User: The target is an HTH CENPB-type domain-containing protein from Heligmosomoides polygyrus, possibly just one domain of it.

Target sequence: MPVPNCSIRKRQPISLDEKKAIIEEARTKSVPEVAVHFNRKYPESTIRTILKDKEKILKAVEEGAESKRARIRAAKHSVLDEALLRWFKDVRSQNIPVDTHTLKAEAVELARMLDIGDFNASEGWASRFKNRHGIVFKQVQGEAGDLDMEAVSDWHQTVLYKELEL

Starting binder: MFEEEYDGEDFSYRIFGERLSEDEVLIVILFRYRRRPYIIVLRVRDDRVKIRARGPREDLLELIRDRVREFLRRLRQ

The two are predicted to dock like this:
């Protein structure tokens, strides 16, 4: 009397993040305890195999994390560039004078809001931004220095943090 | 990069954003109300939104809330 298909199991791929979670729990737990912790989602044999490959798995996780961080940083800098350009065009369309000092101050604030660490709004950075977008400032000496700094200062001090459900 | 804009007499905005990862989107709103410029940064992860805004006017987000929600729906496919 044949026993139909009960010995064949379909396996879903286990992600690197899931494997990392198993390795972390195994620091303080035996293999049976790890299996219980994950509600027996993973067979003990699978857990043992993952732990045997622990060093390889952790290395792969770190390499993927580094690549992801680099992509996120690049995306944030792309957003900074676009936001600054659009801000600049909007302010100019309202006849509000902007000099390089003001441009750099806005870039620093945007970088802070975008959570871009170690951003440097150097003269070189500002020059590259202007060249990249075809921006030409007229000779501005002292004119834009009187921009409404009280309004700018007040707004730098008031950053709203809020979480919303959308 | 995706974008949307609106120009009204006392109220205008430009929204654009970038997907940071499979589960995170970064959105910037350049918002003008009665000639004053505002910058709003939204970090959206899953169904939660963290807001960083220059300016103390939480009520100004209500003026564009439905537009922001529609924009996010289009981004999430």
């Amino acid at each position: 009397m044949p026993v139909p298909n009960c010995s064949i199991r379909k396996r879903q791929p286990i992600s690197l993040d899931e494997k990392k979670a198993i390795i972390e729990e195994a620091r303080t737990k035996s293999v049976p305890e790890v299996a219980v912790h994950f509600n027996r989602k993973y067979p003990e044999s699978t857990i043992r195999t993952i732990l045997k490959d622990k060093e390889k798995i952790l290395k792969a996780v770190e390499e993927g994390a580094e690549s992801k961080r680099a992509r996120i940083r690049a995306a944030k800098h792309s957003v900074l560039d676009e936001a600054l350009l659009r801000w600049f065009k909007d302010v100019r369309s309202q006849n509000i004078p902007v000099d390089t000092h003001t441009l750099k101050a806005e870039a620093v604030e945007l970088a802070r809001m975008l959570d871009i660490g170690d951003f440097n709004a150097s003269e070189g950075w500002a020059s590259r931004f202007k060249n990249r977008h075809g921006i030409v400032f007229k000779q501005v000496q002292g004119e834009a220095g009187d921009l409404d700094m009280e309004a700018v200062s007040d707004w730098h001090q008031t950053v709203l943090y809020k979480e919303l459900e959308l | 990069m995706f974008e949307e804009e609106y120009d009204g007499e006392d109220f205008s905005y430009r929204i654009f954003g970038e997907r940071l990862s499979e589960d995170e989107v970064l959105i910037v709103i350049l918002f003008r109300y009665r000639r004053r410029p505002y910058i709003i940064v939204l970090r959206v992860r899953d169904d939660r939104v963290k807001i960083r805004a220059r300016g103390p006017r939480e009520d100004l987000l209500e003026l564009i809330r439905d537009r922001v929600r529609e924009f996010l729906r289009r981004l999430r496919q």

Where is the site?

Model: The binder's sheet covers a helical patch including target Val79, Arg86, Met113 and Leu114, while its fifth strand pairs with the target's tail. All structures and outcomes here are computed, and none comes from an assay.

User: What happens with V28F and P56H together?

Model: The pair is disfavored by the calculation. Binder Val28, in the third strand, grazes target Val79, Ala83 and Leu114, and loop residue Pro56 brushes target Thr158. Phenylalanine might crowd the patch, but the mutant cannot be placed reliably, and neither mutation can be singled out.

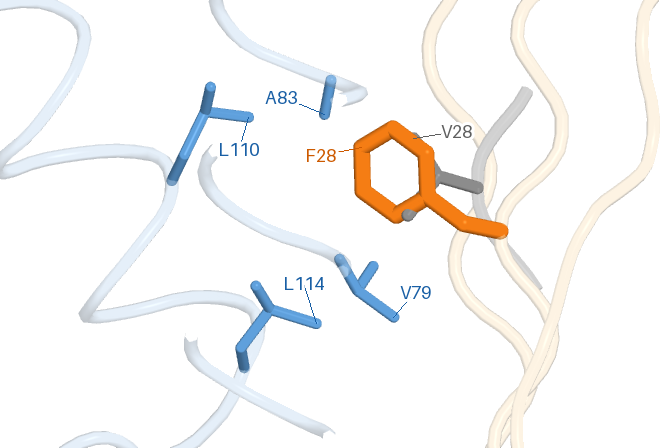
V28F beside target Val79, Ala83, Leu110 and Leu114, with the old side chain gray, the new orange and target residues blue. These views use one predicted model apiece and draw its polar contacts as dashes; the text follows the consensus of the predictions, so the two can differ.

User: And E58P, in the binder's helix?

Model: It is predicted to be tolerated, without gain. Glu58 rests against target Leu160 and forms a salt bridge with Lys162, whereas proline only skims Leu160. That bridge seems dispensable, though the starting design stays.

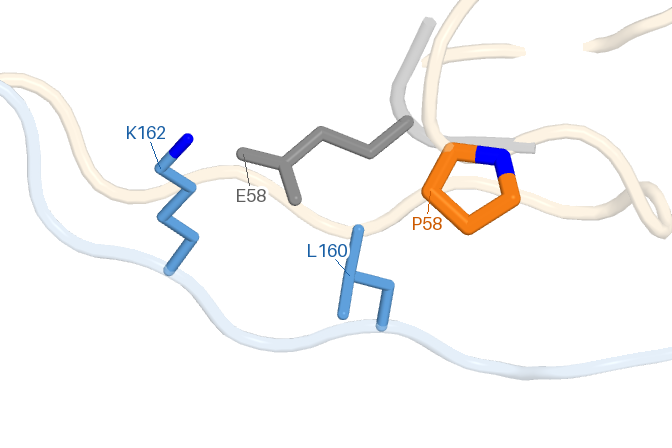
E58P near target Leu160 and Lys162.

User: What about R35H, in a loop?

Model: It comes out level in the prediction and is not kept. Binder Arg35 just reaches target Gln94, and histidine makes no lasting contact, so there is apparently little to lose.

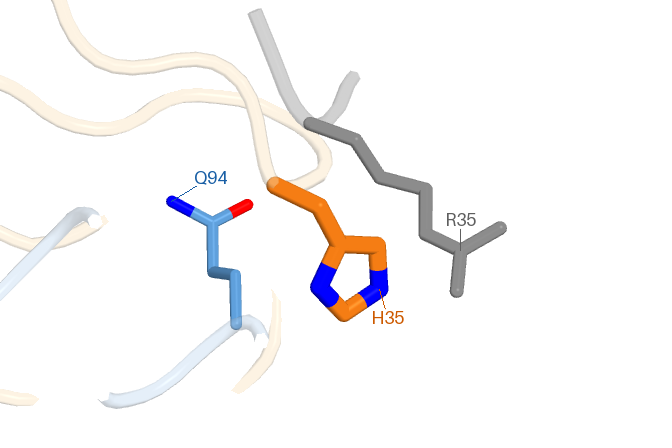
R35H near target Gln94.

User: How does F16V with I51R fare?

Model: This design is far less likely to bind, by the model. Binder Phe16, in the second strand, lies against target Glu82, Ala83 and Arg86. Binder Ile51, in the fifth, hydrogen-bonds backbone to backbone with target Lys162 and nestles against it and Leu164. Two hydrophobic side chains change at once, but with no trustworthy placement the cause is unclear.

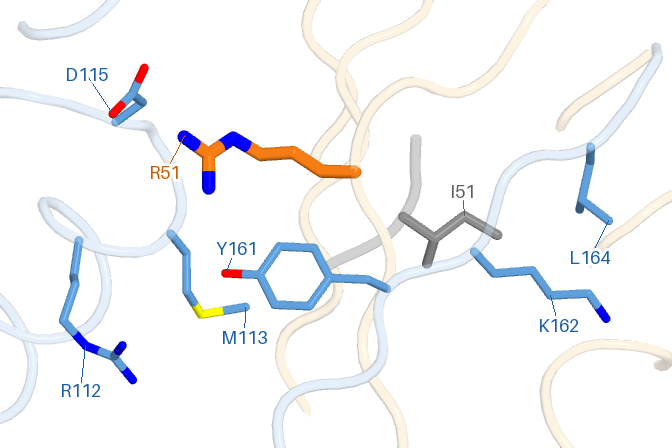
I51R laid onto the earlier pose, near target Met113, Lys162 and Leu164.

User: And R52K, next along that strand?

Model: It is even with the start by the score, and is not adopted. Lysine keeps arginine's contacts with target Met113 and Tyr161, trading a hydrogen bond to the Met113 backbone for a salt bridge with Asp115. Binder Arg14 also meets target Arg86. Either long, positive side chain appears to suit position 52.

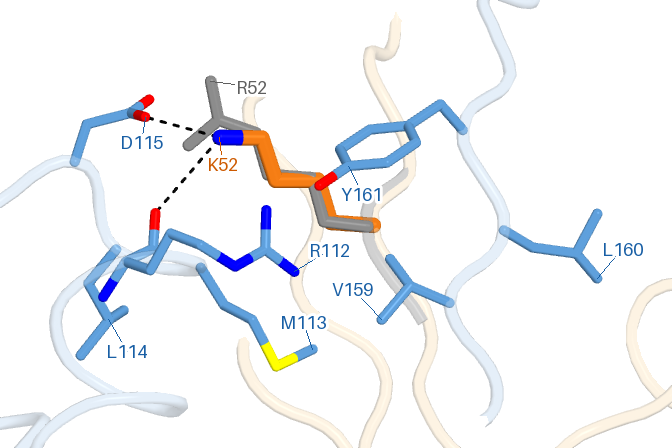
R52K among target Met113, Asp115 and Tyr161.

User: What do F16R and R54W do?

Model: Together they are predicted to be damaging. Binder Arg16 gives up phenylalanine's contacts and merely grazes target Ala75. In the fifth strand, binder Arg54 has a salt bridge to target Glu106 and touches Met113; tryptophan instead lies against Ala83, Arg86, Trp87 and Leu110. The binder shifts, gaining some contacts but losing others, including its Glu3 bridge to target Arg86. Either mutation could be responsible.

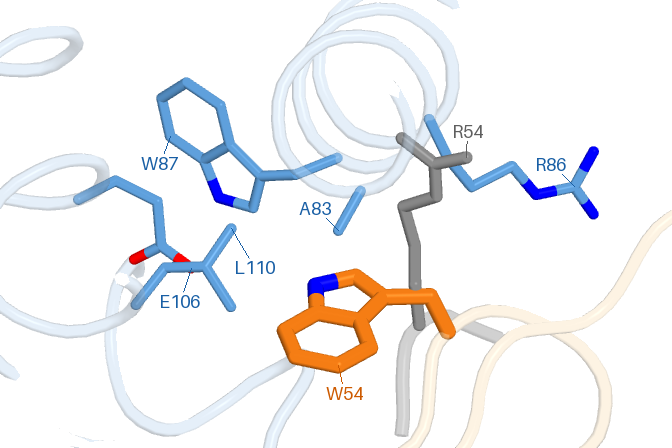
R54W near target Arg86, Trp87, Glu106 and Leu110, with the old binder laid onto the new pose.

User: What about S21D with I51R?

Model: The calculation favors neither this nor the start, which stays. In the second strand, binder Asp21 turns a faint contact with target Lys68 into a salt bridge. Binder Arg51 keeps the backbone bond to target Lys162 but loses isoleucine's packing, and binder Asp47 lets go of target Leu166. The bridge may offset the losses; in any case, Arg51 is not always damaging in the prediction.

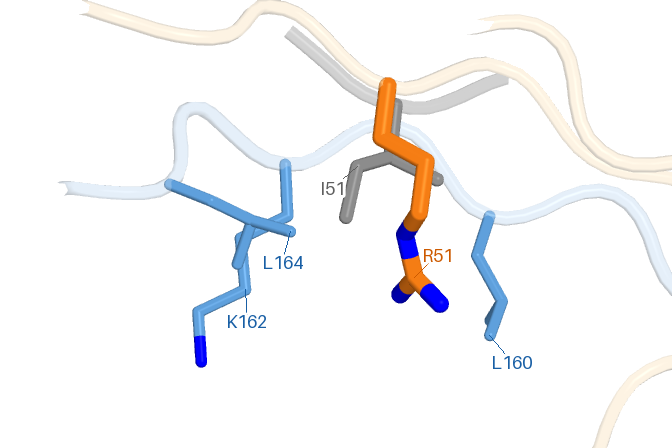
I51R beside target Leu160, Lys162 and Leu164.

User: And R14T, in the second strand?

Model: It comes out ahead in the prediction and becomes the best design so far. Binder Arg14 has no stable partner, while threonine settles against target Arg86, although binder Leu20 loses touch with target Lys76. A short, neutral side chain plausibly sits more easily beside a positive one.

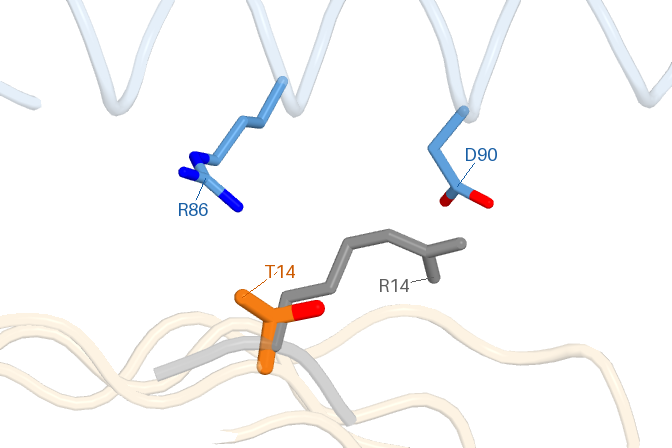
R14T near target Arg86 and Asp90.

User: What if R35G and I39T are added?

Model: The result is superior by the score, and both carry forward. Binder Gly35 drops faint contacts with target Gln94 and Asp146. In the fourth strand, binder Ile39 touches target Leu110 and Met113, and threonine keeps only Met113. Binder Leu20 regains target Lys76, but other links go, including binder Ala53's backbone bond to target Leu160. The contacts neither explain the gain nor assign it to one mutation.

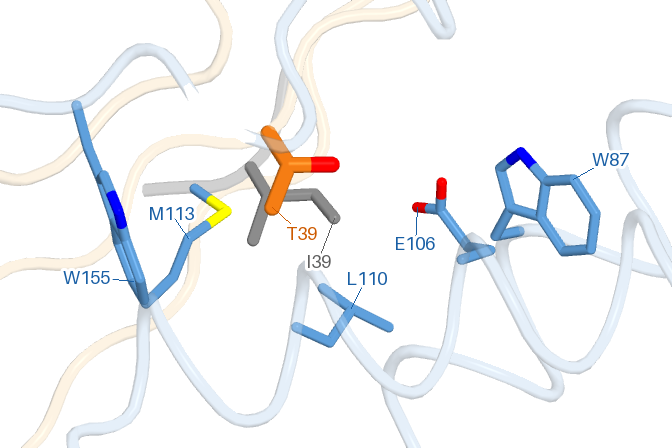
I39T near target Leu110, Met113 and Trp155.

User: How about R32T, in the third strand?

Model: It is less likely to bind, by the model, than the best design so far, and is dropped. Binder Arg32 forms a salt bridge with target Asp90, which the short, uncharged threonine scarcely reaches. Binder Arg54 gains contact with target Glu109, apparently too little to replace the bridge.

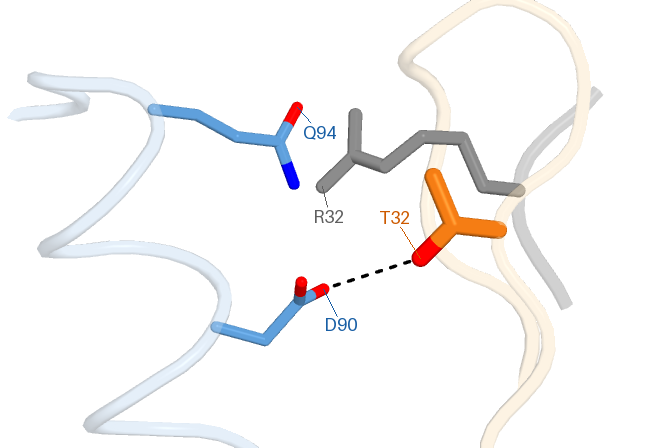
R32T near target Asp90 and Gln94.

User: And E3V, in the first strand?

Model: It is predicted to be advantageous, giving a new best design so far. Binder Glu3 bridges to target Arg86 but also sits near the like-charged Glu82. Valine touches both only lightly. Relief from repulsion may outweigh the lost bridge.

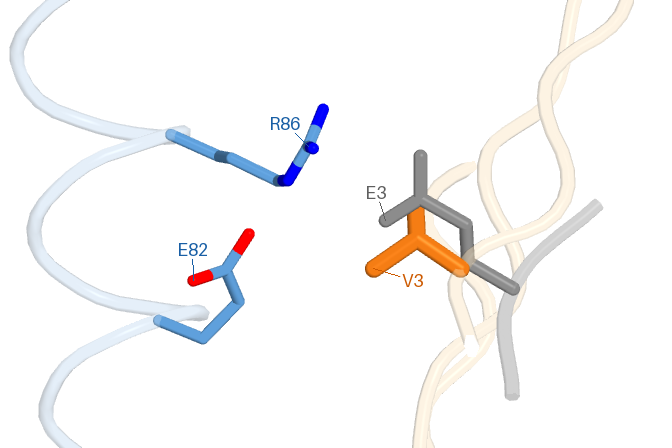
E3V near target Glu82 and Arg86.

User: What does F16V do alone on this design?

Model: It comes out level in the prediction, so Phe16 stays. The ring spans target Val79, Glu82, Ala83 and Arg86, while valine retains only Glu82. However, binder Val3 closes onto target Glu82 and Arg86, and binder Val28 onto target Ala83, perhaps compensating.

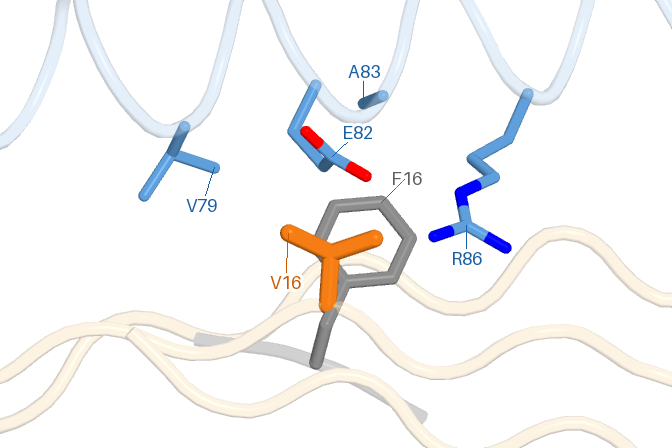
F16V against target Val79, Glu82, Ala83 and Arg86.

User: And L75I, in the binder's helix?

Model: The score is essentially unchanged, and the mutation is not kept. Neither side chain holds a contact with the target, which fits a neutral swap, though binder Lys50 and Arg52 pick up contacts with the target's tail.

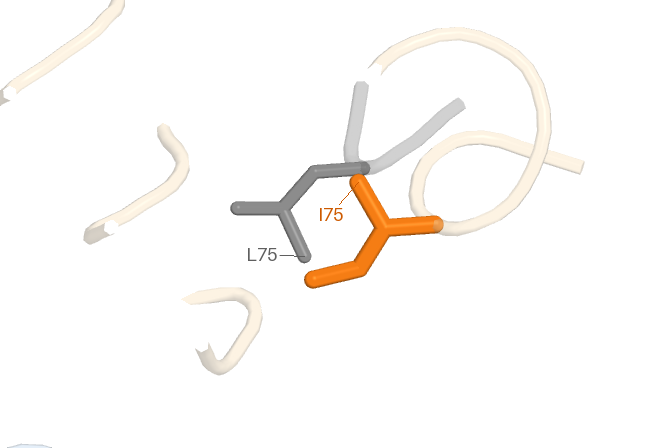
L75I, with no target residue close enough to be drawn.

User: What about reversing a charge with K50E?

Model: It is about as likely to bind, by the model, and Lys50 stays. This fifth-strand lysine only brushes target Val159, and glutamate finds no regular partner. Binder Arg52 loses its salt bridge to target Asp115 at no evident cost.

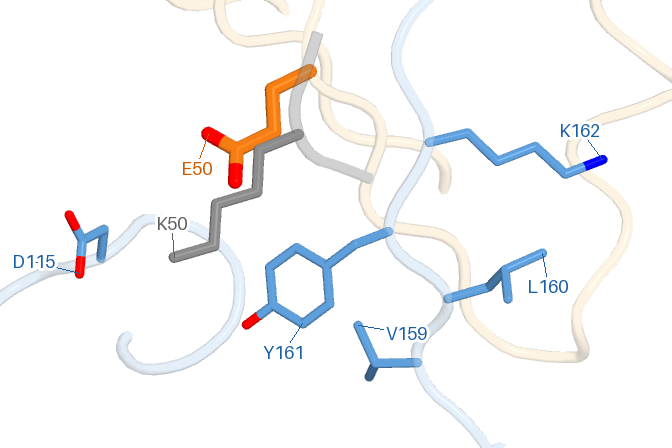
K50E near target Asp115, Val159 and Tyr161.

User: And A53S, in the same strand?

Model: It is predicted to be tolerated, with no advantage, so it is left out. Binder Ala53 now has a backbone hydrogen bond to target His156, whereas serine only skims target Met113. Its partner in the starting design is Leu160, suggesting that the tail's pairing is adjustable.

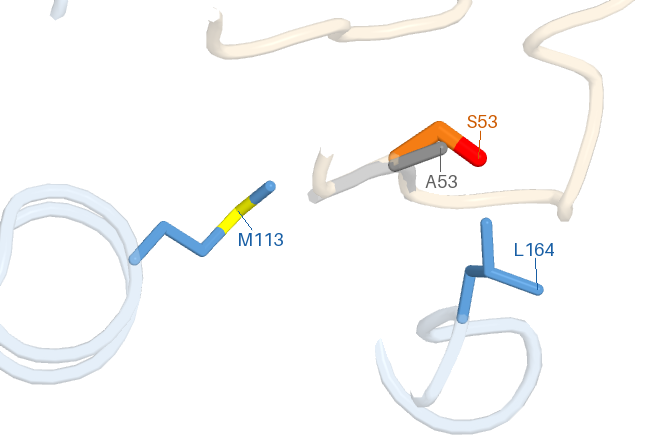
A53S near target Met113 and Leu164, with the old binder laid onto the new pose.

User: How does M1P with I51R turn out?

Model: It is strongly disfavored by the calculation. At the binder's tip, Met1 lies against target Ser78, Val79 and Glu82, while binder Ile51 lightly touches target Thr158, Leu160, Lys162 and Leu164. Neither replacement holds a contact, and the binder shifts. Arg51 is tolerated alongside S21D, so its cost may depend on context, and it cannot take the blame alone.

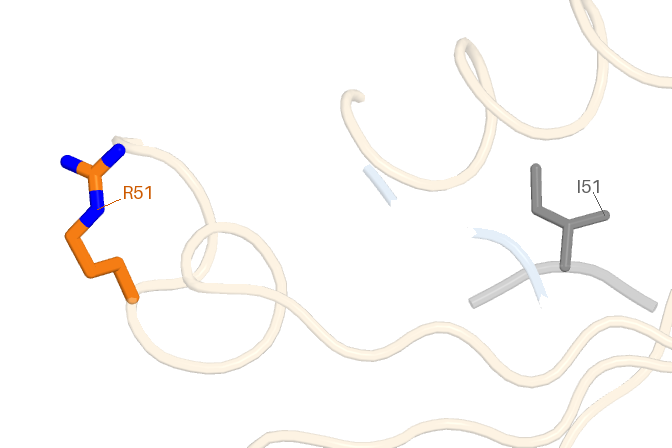
I51R with the old binder laid onto the new pose and no target residue close enough to be drawn.

User: Which design is best overall?

Model: The one carrying E3V, R14T, R35G and I39T. It comes out far ahead of the start in the prediction, with a confidently modelled interface.

Final binder: MFVEEYDGEDFSYTIFGERLSEDEVLIVILFRYRGRPYTIVLRVRDDRVKIRARGPREDLLELIRDRVREFLRRLRQ

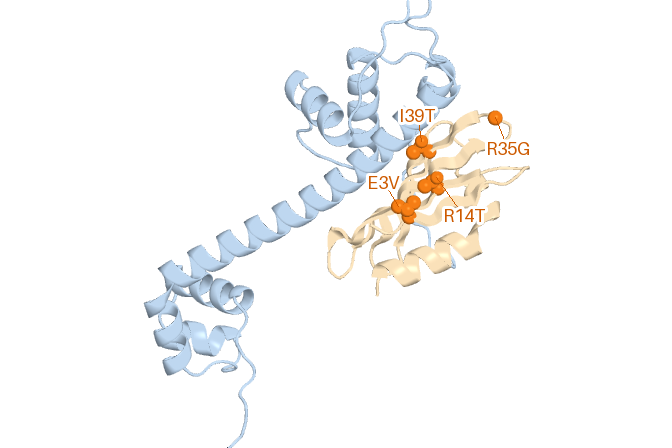
The final complex, with the target pale blue, the binder pale orange and the changed side chains as orange spheres.

User: So what does this target want from a binder?

Model: The predictions favor a largely hydrophobic sheet face edged with matched charges. Binder Met1, Phe16, Leu26 and Val28 gather around target Val79, and binder Thr39 and Val41 cover target Met113, although valine can serve at position 16.

Binder Arg32 opposite target Asp90 has the clearest support among the salt bridges. The final model also pairs binder Arg36, Arg43 and Arg54 with target Asp154, Asp115 and Glu106, and binder Glu5 with target Arg86. Position 52 accepts arginine or lysine. Near target Glu82 and Arg86, small neutral side chains are favored at binder positions 3 and 14.

The predictions argue against putting like charges together there or swapping Arg32 for a short, neutral residue. They also counsel caution with added bulk at positions 28 and 54, and with replacing Ile51 together with Met1 or Phe16, though that evidence comes only from paired mutations.